The starting design is a 123-residue nanobody directed at a carboxymuconolactone decarboxylase-like domain-containing protein from diatoms (Bacillariophyta). All structures and binding effects described here come from computation, not from measurement.

Target sequence: MSTTKKNQGDADDERNYAYVPTSTNFSARYAGPTQLTPEQETLRQSILASRPHTGLSGPFGPWLAVPPIANPSQQLGRVVRYETSLKFRESELVILLTGAKYKSEAEFDIHVQEARRAGVGWDVIHSIPRGKLLSGTTVGGRPLPKDEVEFSLENVKKCMIPMLENEHEECKVQVDETDTTNIEEARRRTKEREVSILLFAAELLDRSTVTDETYAQTKEVLGDDSVLVEITAIIGYYAYVGMTLNVFRIPSAMPPMS

Starting design: EVQLVESGGGLVQPGRSLTLSCAASGFTIEYASLGWYRQAPGKQRELVAAIRHRYTNYADSVKGRFTISRDNAKNSIYLQMNSLRPEDTALYYCAIGDPRAAYELPKGFVLYWGQGTQVTVSS

Folding the sequences together gives this model.
Amino acid sequence: MSTTKKNQGDADDERNYAYVPTSTNFSARYAGPTQLTPEQETLRQSILASRPHTGLSGPFGPWLAVPPIANPSQQLGRVVRYETSLKFRESELVILLTGAKYKSEAEFDIHVQEARRAGVGWDVIHSIPRGKLLSGTTVGGRPLPKDEVEFSLENVKKCMIPMLENEHEECKVQVDETDTTNIEEARRRTKEREVSILLFAAELLDRSTVTDETYAQTKEVLGDDSVLVEITAIIGYYAYVGMTLNVFRIPSAMPPMS
Amino acid sequence: EVQLVESGGGLVQPGRSLTLSCAASGFTIEYASLGWYRQAPGKQRELVAAIRHRYTNYADSVKGRFTISRDNAKNSIYLQMNSLRPEDTALYYCAIGDPRAAYELPKGFVLYWGQGTQVTVSS
């Protein structure tokens, strides 16, 4: 009887952070309750059950202080991150734009790592216009270049879109591998889809709405209004996350559980 | 210990149907990315179908003929294979992956593989 062998996995998949506020976590303005009520503990377990890699990192500590806010917030987060029609790469690109817009160093830094896992190249990530960041920003011990180009729809078009369109083959692009005679066409459609998603997201973030033209063009590429609902929800949720991280000064990286 | 036990394979004639099952133990499938891969002789292992929550992904060669599903209560994953063709002949593997893989389930995101069940389609 031999049924299963665990996949060795990618070495980058070993980032499994669990966060519990302690006296040693004094870089945050407020990291969440240090003693949990039974209600808070039950909610903590619910969050952990659906997020094996993030644990209570990010906004969950402060949210946990107010369970009636925390529970719907964590449920929405699960849906927008894992339960949409978007591909992993597409969601992470939208999250990075949102973090850039809201100048959330912690949100951006965490999601650089996720974007890399999704195959987004460093040239694309470094091209994201995010302006001057808060001092001390790091991502997994790897410094990011300073970027003084402010976030705007025009700067996304100028700086980021050309890098995405010219991304090297070693960067993972999600293509259908079942028809090798159409690999180039599949890559072109994938790039067209990603560009449409990013321009829609950038316009919404920069201008608080999108034009009829942008809406129609994006819908034509994506095929359904429901995908636009999902993108809008991702943006809204991660704006909320970014502001939470900024207000409570939650660090971008969490130590292993102590 | 996580175990994935596939069943339902066998020898069938073209045009017939099979249902593959994969019972998982030691792992709760509810929030996982789930799928079926297959490997024909001399070929690389390829994704057949994947599911996460309500979204599915199918290889073009099986769209309209195969349906992936899951039963959280039985902690089991299924592949309904209709209108089988000789080119569907392969060893079929159940796969459980990291939820970040969503409904795409690329091979690098697979955490656990089953041992496989053989499907042979011949006249």
């Amino acid at each position: 009887m031999s049924t299963t062998k665990k996949n060795q996995g990618d070495a980058d998949d070993e980032r499994n952070y669990a966060y519990v506020p302690t006296s040693t976590n004094f870089s945050a303005r407020y990291a969440g309750p240090t003693q949990l009520t039974p209600e808070q503990e039950t909610l903590r377990q619910s969050i952990l059950a659906s997020r094996p890699h993030t644990g209570l990192s990010g906004p969950f500590g402060p949210w946990l202080a107010v369970p009636p806010i925390a529970n719907p917030s964590q449920q929405l987060g699960r849906v927008v991150r894992y339960e949409t029609s978007l591909k992993f790469r597409e969601s992470e690109l939208v999250i990075l734009l949102t973090g850039a817009k809201y100048k959330s160093e912690a949100e951006f830094d965490i999601h650089v790592q996720e974007a890399r896992r999704a195959g987004v190249g460093w040239d694309v990530i470094h091209s994201i216009p995010r302006g001057k960041l808060l001092s001390g920003t790091t991502v997994g011990g790897r410094p990011l270049p300073k970027d003084e180009v402010e976030f705007s729809l025009e700067n996304v078009k100028k700086c980021m879109i050309p890098m995405l369109e010219n991304e090297h083959e070693e960067c993972k692009v999600q293509v259908d591998e079942t028809d090798t005679t159409n690999i180039e066409e599949a890559r072109r459609r994938t790039k067209e889809r990603e560009v449409s998603i990013l321009l829609f997201a950038a316009e919404l973030l920069d201008r608080s709405t999108v034009t009829d033209e942008t809406y129609a063009q994006t819908k034509e590429v994506l095929g359904d209004d429901s995908v636009l609902v999902e993108i809008t929800a991702i943006i809204g949720y991660y704006a909320y996350v970014g502001m939470t991280l900024n207000v409570f000064r939650i660090p971008s990286a969490m130590p292993p559980m102590s | 210990e996580v175990q994935l036990v596939e069943s339902g394979g066998g020898l069938v004639q073209p045009g017939r149907s099979l249902t593959l099952s994969c019972a998982a133990s030691g792992f709760t499938i509810e929030y996982a990315s789930l799928g079926w891969y297959r490997q024909a002789p001399g070929k690389q292992r390829e994704l057949v179908a994947a599911i996460r929550h309500r979204y599915t992904n199918y290889a073009d060669s099986v769209k309209g003929r195969f349906t992936i599903s899951r039963d959280n209560a039985k902690n089991s994953i299924y592949l309904q294979m209709n209108s089988l063709r000789p080119e569907d002949t392969a060893l079929y593997y159940c796969a459980i992956g990291d939820p970040r893989a969503a409904y795409e389930l690329p091979k690098g995101f697979v955490l656990y593989w089953g041992q496989g069940t053989q499907v042979t389609v011949s006249s």

Residues are numbered sequentially along each chain, not by an antibody scheme. In CDR1, the binder's Tyr31 rests against target Ser50 and Arg78. In CDR2, Arg52 meets target Tyr82, the binder's His53 meets target Glu83, and Tyr55 lies along target Thr84 and Ser85 while hydrogen bonding to Glu230. In CDR3, Asp98 hydrogen bonds to the target's own His53, and Arg100 and Glu104 form salt bridges with target Glu114 and Lys87, respectively. The end of CDR3 and nearby framework residues touch the target's N-terminal segment.

Each design is made from the best one so far, called the parent, and compared with it.

What happens when the binder's Tyr112, at the end of CDR3, is changed to Gln?

Result: The substitution is predicted to be deleterious. Tyr112 lies against target Thr4, and with Gln the binder cannot be placed reliably. The ring may supply packing that a smaller, polar amide cannot. The starting design remains the parent.

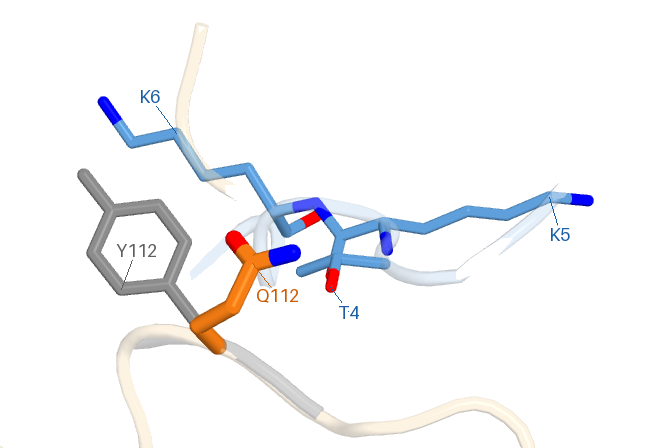
Tyr112 to Gln, overlaid on the parent's pose near target Thr4, Lys5 and Lys6, with the old side chain gray, the new one orange and target residues blue. Here and below, any dashes link polar atoms that lie close in one sampled model; some don't hold up in repeat predictions, and the text doesn't count them.

How does the binder fare with His53 to Tyr in CDR2 and Pro99 to Gln in CDR3?

Result: The pair is predicted to be beneficial, and this design becomes the parent. Tyr53 sits against target Glu83, as the histidine does. Gln99 keeps proline's contact with target Tyr82 and adds a hydrogen bond to the backbone of target Ser50. Proline has no donor for that bond, which makes it a plausible source of the gain, though this design does not separate the substitutions.

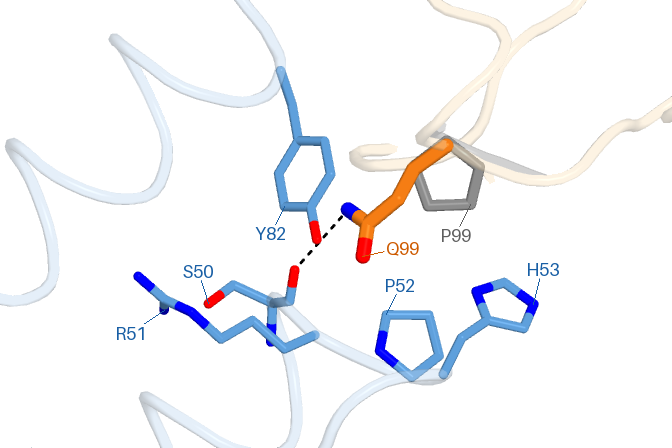
Pro99 to Gln, beside target Ser50 through His53 and Tyr82.

What follows from Tyr103 to Val together with Phe109 to Leu, both in CDR3?

Result: The prediction is strongly deleterious, and both are dropped. In the parent, Tyr103 covers target Ser85 and hydrogen bonds to its backbone, while Phe109 leans on target Phe88. The new design finds no dependable binding mode. Smaller aliphatic side chains probably fill these places poorly, but the cost of each is unresolved.

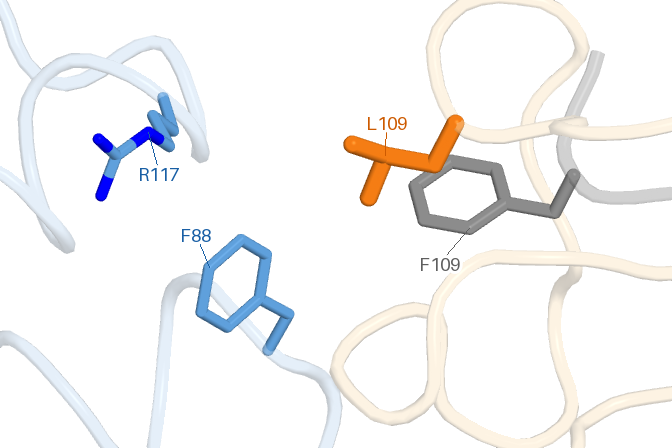
Phe109 to Leu, with target Phe88 and Arg117.

What if Arg52 in CDR2 becomes Lys while Gln99 returns to Pro?

Result: Together they are predicted to be strongly deleterious, so the parent stands. Arg52 and Gln99 both touch target Tyr82 in the parent, whereas the new complex is too uncertain to read. Proline cannot keep the hydrogen bond to target Ser50, although lysine may share the blame.

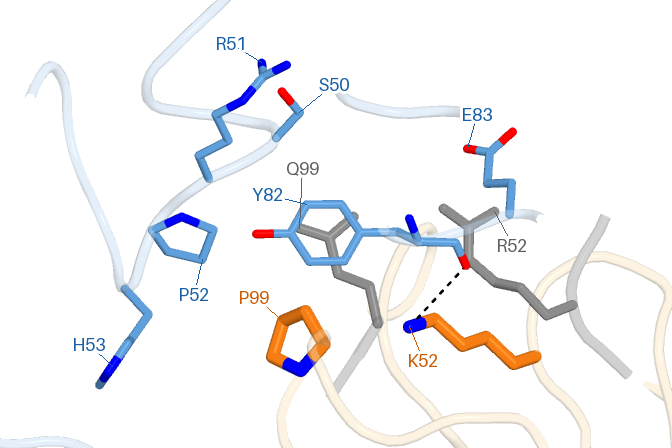
Gln99 to Pro and Arg52 to Lys, near target Ser50, His53, Tyr82 and Glu83.

The binder's Tyr53 faces target Glu83. What does Tyr53 to Arg do?

Result: It is predicted to be deleterious and is not kept. Arg53 retains the contact with Glu83 and forms a salt bridge with it, but also comes close to target Arg78. Repulsion between the positive charges may outweigh the new pairing.

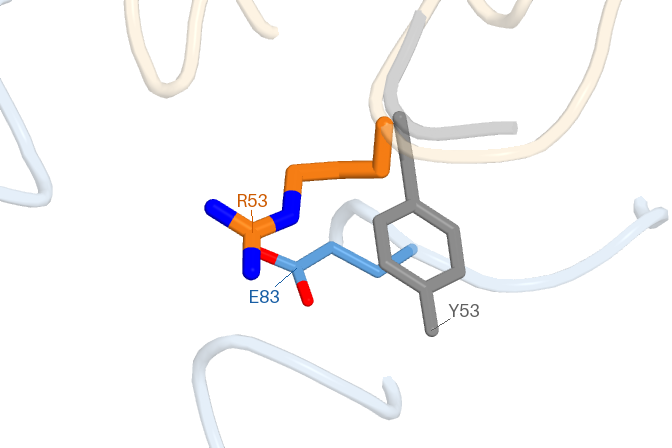
Tyr53 to Arg, opposite target Glu83.

What is the effect of Ala32 to Ser in CDR1?

Result: This substitution is predicted to be beneficial and is carried forward. Ala32 has no lasting contact with the target, while Ser32 just grazes target Pro52 and His53. Elsewhere, binder Gln99 gains contact with that histidine, and binder Asp60 meets target Asp179 and hydrogen bonds to the backbone of Thr180. The gain may reflect a wider settling of the interface as well as the added hydroxyl.

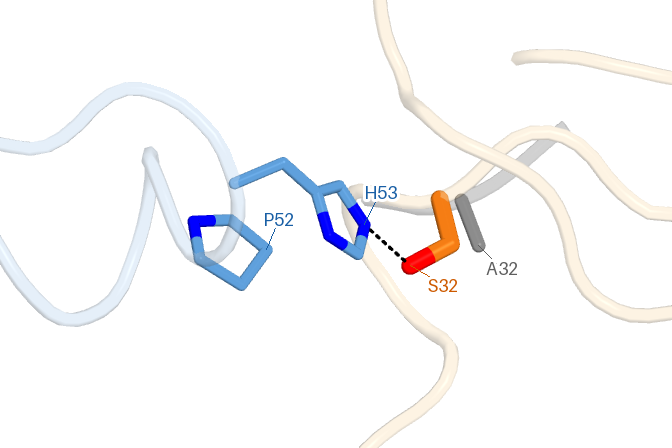
Ala32 to Ser, next to target Pro52 and His53.

With Ser32 in place, how does the binder respond to Tyr53 to Arg?

Result: Again the change is predicted to be deleterious, and Tyr53 stays. Arginine pairs with target Glu83 as before, still close to target Arg78. Binder Asp60 also loses its packing against target Asp179, and binder Phe109 against target Arg117. An acidic residue with a basic neighbor seems a poor partner for added positive charge.

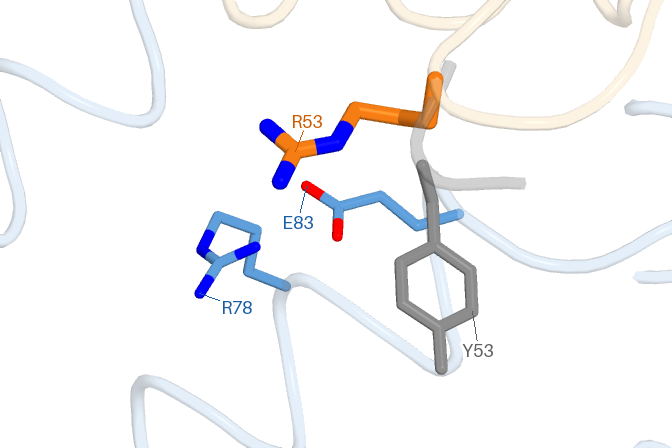
Tyr53 to Arg, with target Arg78 and Glu83.

What comes of changing Asp98 to Tyr in CDR3?

Result: A strongly deleterious effect is predicted, leaving the parent unchanged. Asp98 at this stage lies against target His53 and forms a salt bridge with target Arg117. With tyrosine, no convincing arrangement of the complex emerges. Losing the negative charge and fitting a bulky ring could both contribute.

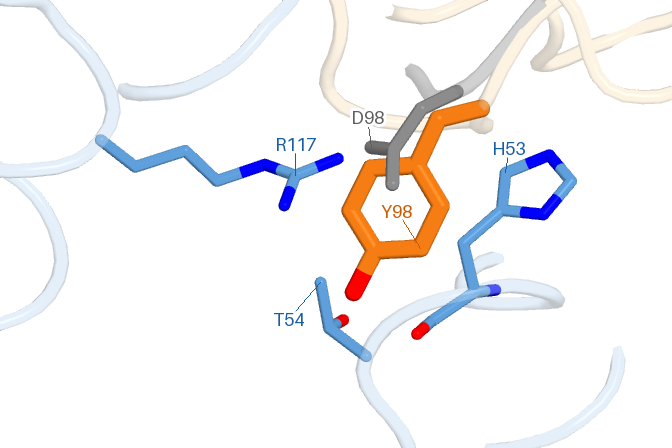
Asp98 to Tyr, overlaid on the parent's pose near target His53, Thr54 and Arg117.

How do Arg52 to Lys and Gln99 to Pro behave in the parent that carries Ser32?

Result: The combination is once more predicted to be strongly deleterious and is set aside. In this parent, Arg52 forms a salt bridge with target Glu83, and Gln99 touches target His53 and Tyr82 while bonding to the Ser50 backbone. The new design has no trustworthy placement, so keeping a positive charge at position 52 is not enough to preserve the modelled interface.

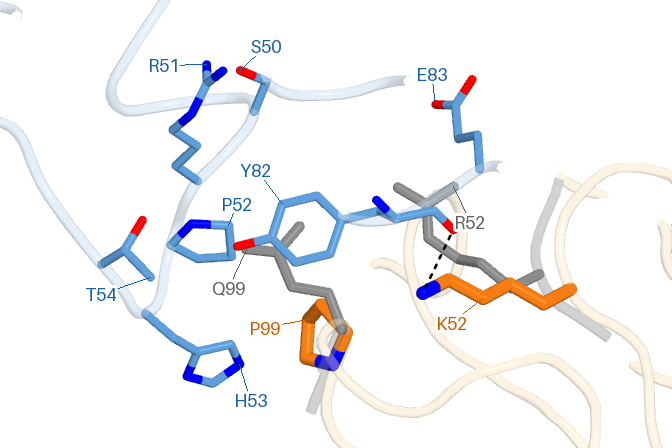
Gln99 to Pro and Arg52 to Lys, with target Ser50 through Thr54, Tyr82 and Glu83.

In CDR1, Tyr31 sits by target Arg78. What happens with Tyr31 to Glu?

Result: Glutamate is predicted to be strongly deleterious, and tyrosine is retained. The ring rests on target Ser50 and Arg78, and without it the binder's position becomes uncertain. Glutamate could in principle pair with arginine, but this spot appears to need the broad aromatic surface more.

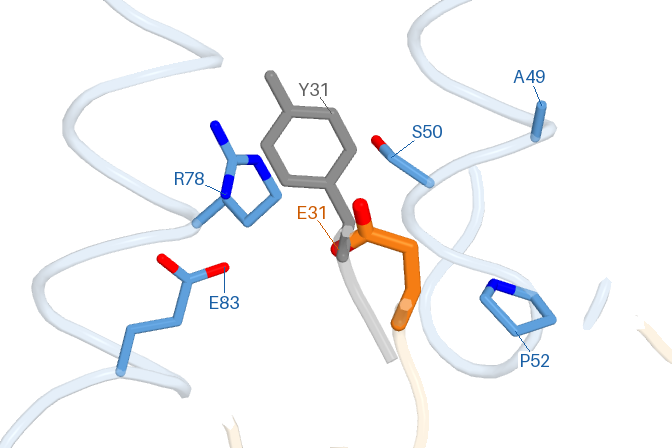
Tyr31 to Glu, near target Ser50, Pro52 and Arg78.

What does Arg52 to Ser do in CDR2?

Result: Serine is predicted to be beneficial, giving a new parent. The packing and salt bridge with target Glu83 disappear, and Ser52 only brushes target Tyr82, while binder Tyr31 gains contact with target Pro52. The local contacts do not explain the improvement. Perhaps a small side chain lets the neighboring loop sit closer.

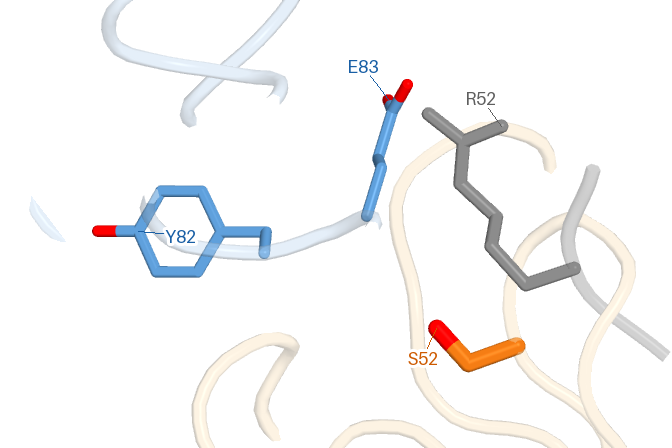
Arg52 to Ser, beside target Tyr82 and Glu83.

How does a design with Ser32 to Ala in CDR1 and Arg100 to Met in CDR3 compare?

Result: These substitutions are predicted to be strongly deleterious together, and neither is kept. Ser32 now hydrogen bonds to target His53, which alanine cannot do. Arg100 contacts target Thr54, Phe88 and Arg117 and forms a salt bridge with Glu114, despite the nearby positive charges of target Arg81 and Arg117. Met100 touches only target Tyr82 and Phe88. Binder Asp98 regains its salt bridge with target Arg117, but binder Tyr31 leaves target Pro52. The lost polar interactions are likely causes, in unknown proportion.

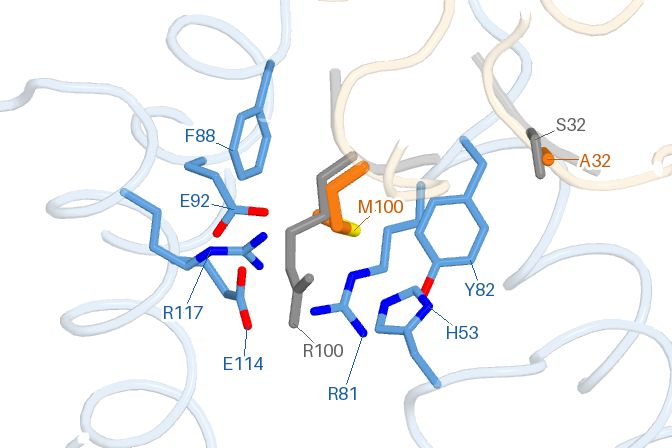
Arg100 to Met and Ser32 to Ala, among target His53, Tyr82, Phe88, Glu114 and Arg117.

What is expected from Gln99 to Ile combined with Glu104 to Tyr in CDR3?

Result: The predicted effect is strongly deleterious, so the parent holds. Ile99 keeps target Tyr82 but loses target His53 and the bond to the Ser50 backbone. Tyr104 still lies against target Lys87, without glutamate's hydrogen bond to the Phe88 backbone. Binder Ser32 also loses its bond to target His53, and binder Arg100 its packing against target Glu114. Packing alone apparently cannot replace these bonds, though neither substitution is tested separately.

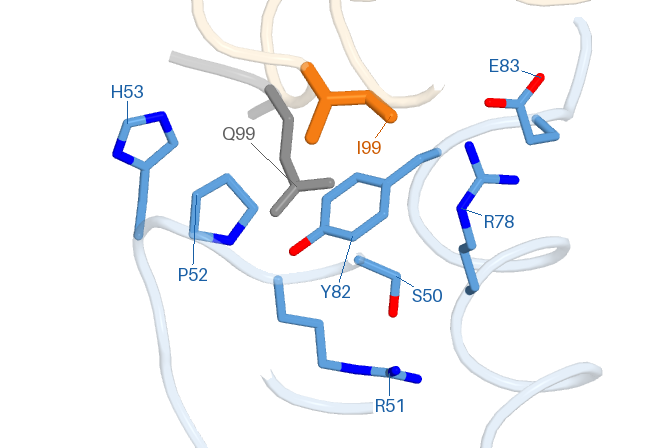
Gln99 to Ile, with target Ser50, His53 and Tyr82.

What if the binder's Tyr53 is changed to Asp?

Result: Aspartate is predicted to be strongly deleterious and is discarded. Tyr53 rests on target Glu83, whereas the Asp53 design settles into no reliable orientation. A carboxylate would probably repel Glu83. Since arginine also does worse here, an uncharged ring seems to suit this mixed-charge surface better than either charge.

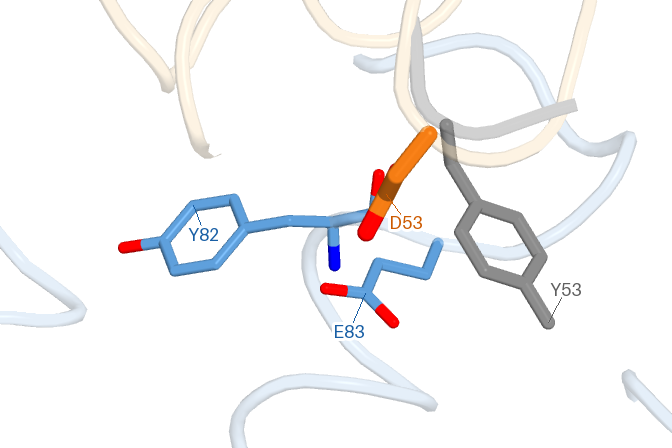
Tyr53 to Asp, overlaid on the parent's pose by target Tyr82 and Glu83.

How does Tyr103 to Lys in CDR3 affect the design?

Result: It is predicted to be deleterious, and the parent keeps Tyr103. Lysine only skims target Ser85, giving up the ring's packing and the hydrogen bond to that residue's backbone. Binder Glu104 also loses its bond to target Phe88. A new hydrogen bond from the backbone of binder Lys107 to target Asn7 apparently does not compensate.

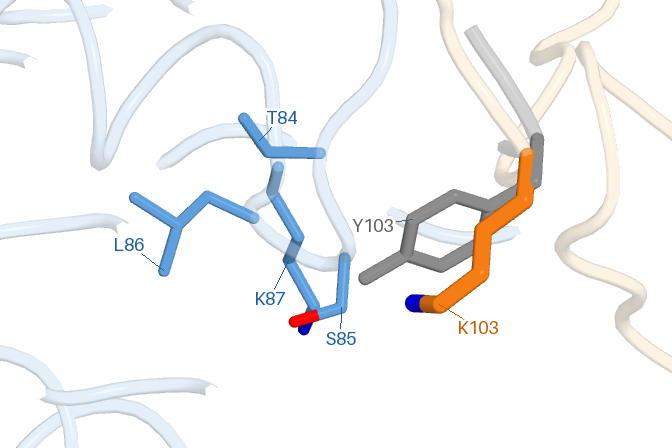
Tyr103 to Lys, along target Thr84 through Lys87.

What difference does Gly108 to Ser make in CDR3?

Result: The substitution is predicted to be neutral and is not carried forward. Gly108 makes no persistent contact, and Ser108 lightly touches target Asn7 and Asp10, while the backbone of binder Lys107 gains a hydrogen bond to Asn7. These peripheral contacts seem to add little.

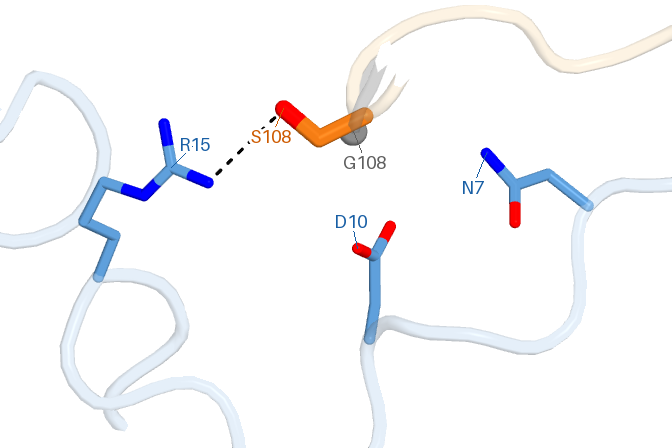
Gly108 to Ser, near target Asn7, Asp10 and Arg15.

What does Gln99 to Pro do to the binder on its own?

Result: Alone, it is predicted to be strongly deleterious, and Gln99 stays. Proline still meets target His53 and Tyr82, but the hydrogen bond to the Ser50 backbone is gone. CDR1 loosens too: binder Phe27 and Ser32 lose target His53, and binder Tyr31 loses target Pro52. This design isolates the value of Gln99 and suggests that its bond helps seat the neighboring loop. Proline may thus explain much of the loss seen alongside Arg52 to Lys.

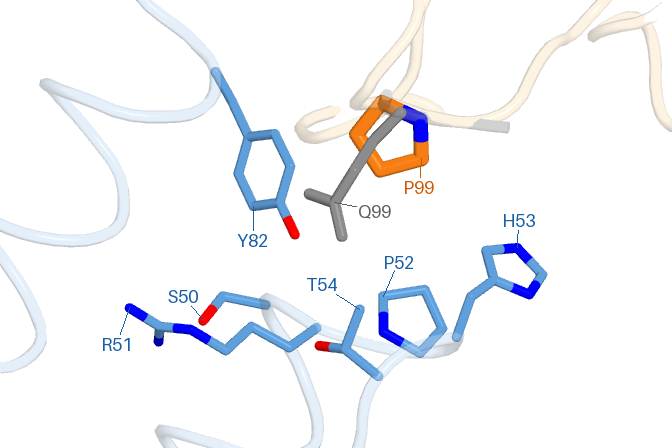
Gln99 to Pro, beside target Ser50 through Thr54 and Tyr82.

The best design of the series carries Ala32 to Ser, Arg52 to Ser, His53 to Tyr and Pro99 to Gln. It is predicted to be far better than the starting design, with moderate confidence in its modelled interface.

Final design: EVQLVESGGGLVQPGRSLTLSCAASGFTIEYSSLGWYRQAPGKQRELVAAISYRYTNYADSVKGRFTISRDNAKNSIYLQMNSLRPEDTALYYCAIGDQRAAYELPKGFVLYWGQGTQVTVSS

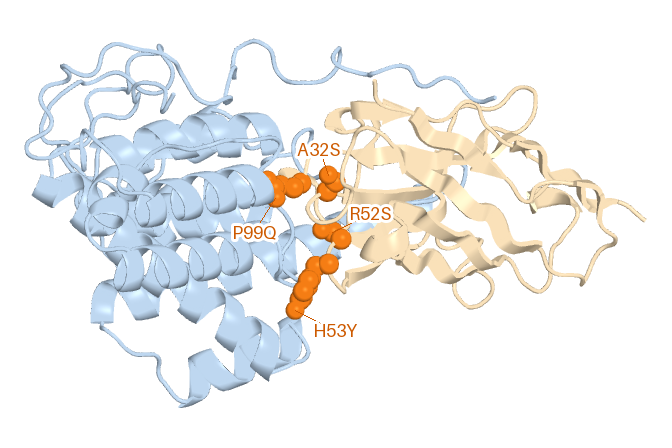
The whole final complex, with the target pale blue, the binder pale orange and the side chains that differ from the start as orange spheres.

The predictions favor a binder that engages both the target's Ser50 to Thr54 stretch and its Tyr82 to Phe88 stretch. At the first, they favor an aromatic ring at binder position 31, a small hydroxyl at 32 and a glutamine at 99 that can hydrogen bond to the target backbone. Binder Asp98 sits beside target His53, and Arg100 reaches target Glu114, although the evidence for Arg100 comes from a paired substitution.

At the second stretch, they favor a small serine at binder position 52 and tyrosines at 53 and 103. Binder Tyr55, Glu104 and Phe109 complete this surface, but their individual contributions are not isolated. The changes to avoid are proline at 99, a bulky ring in place of Asp98, and charged replacements for the tyrosines at 31, 53 and 103. On this surface of mixed charges, the predictions generally favor aromatic packing and well-placed hydrogen bonds over an extra salt bridge.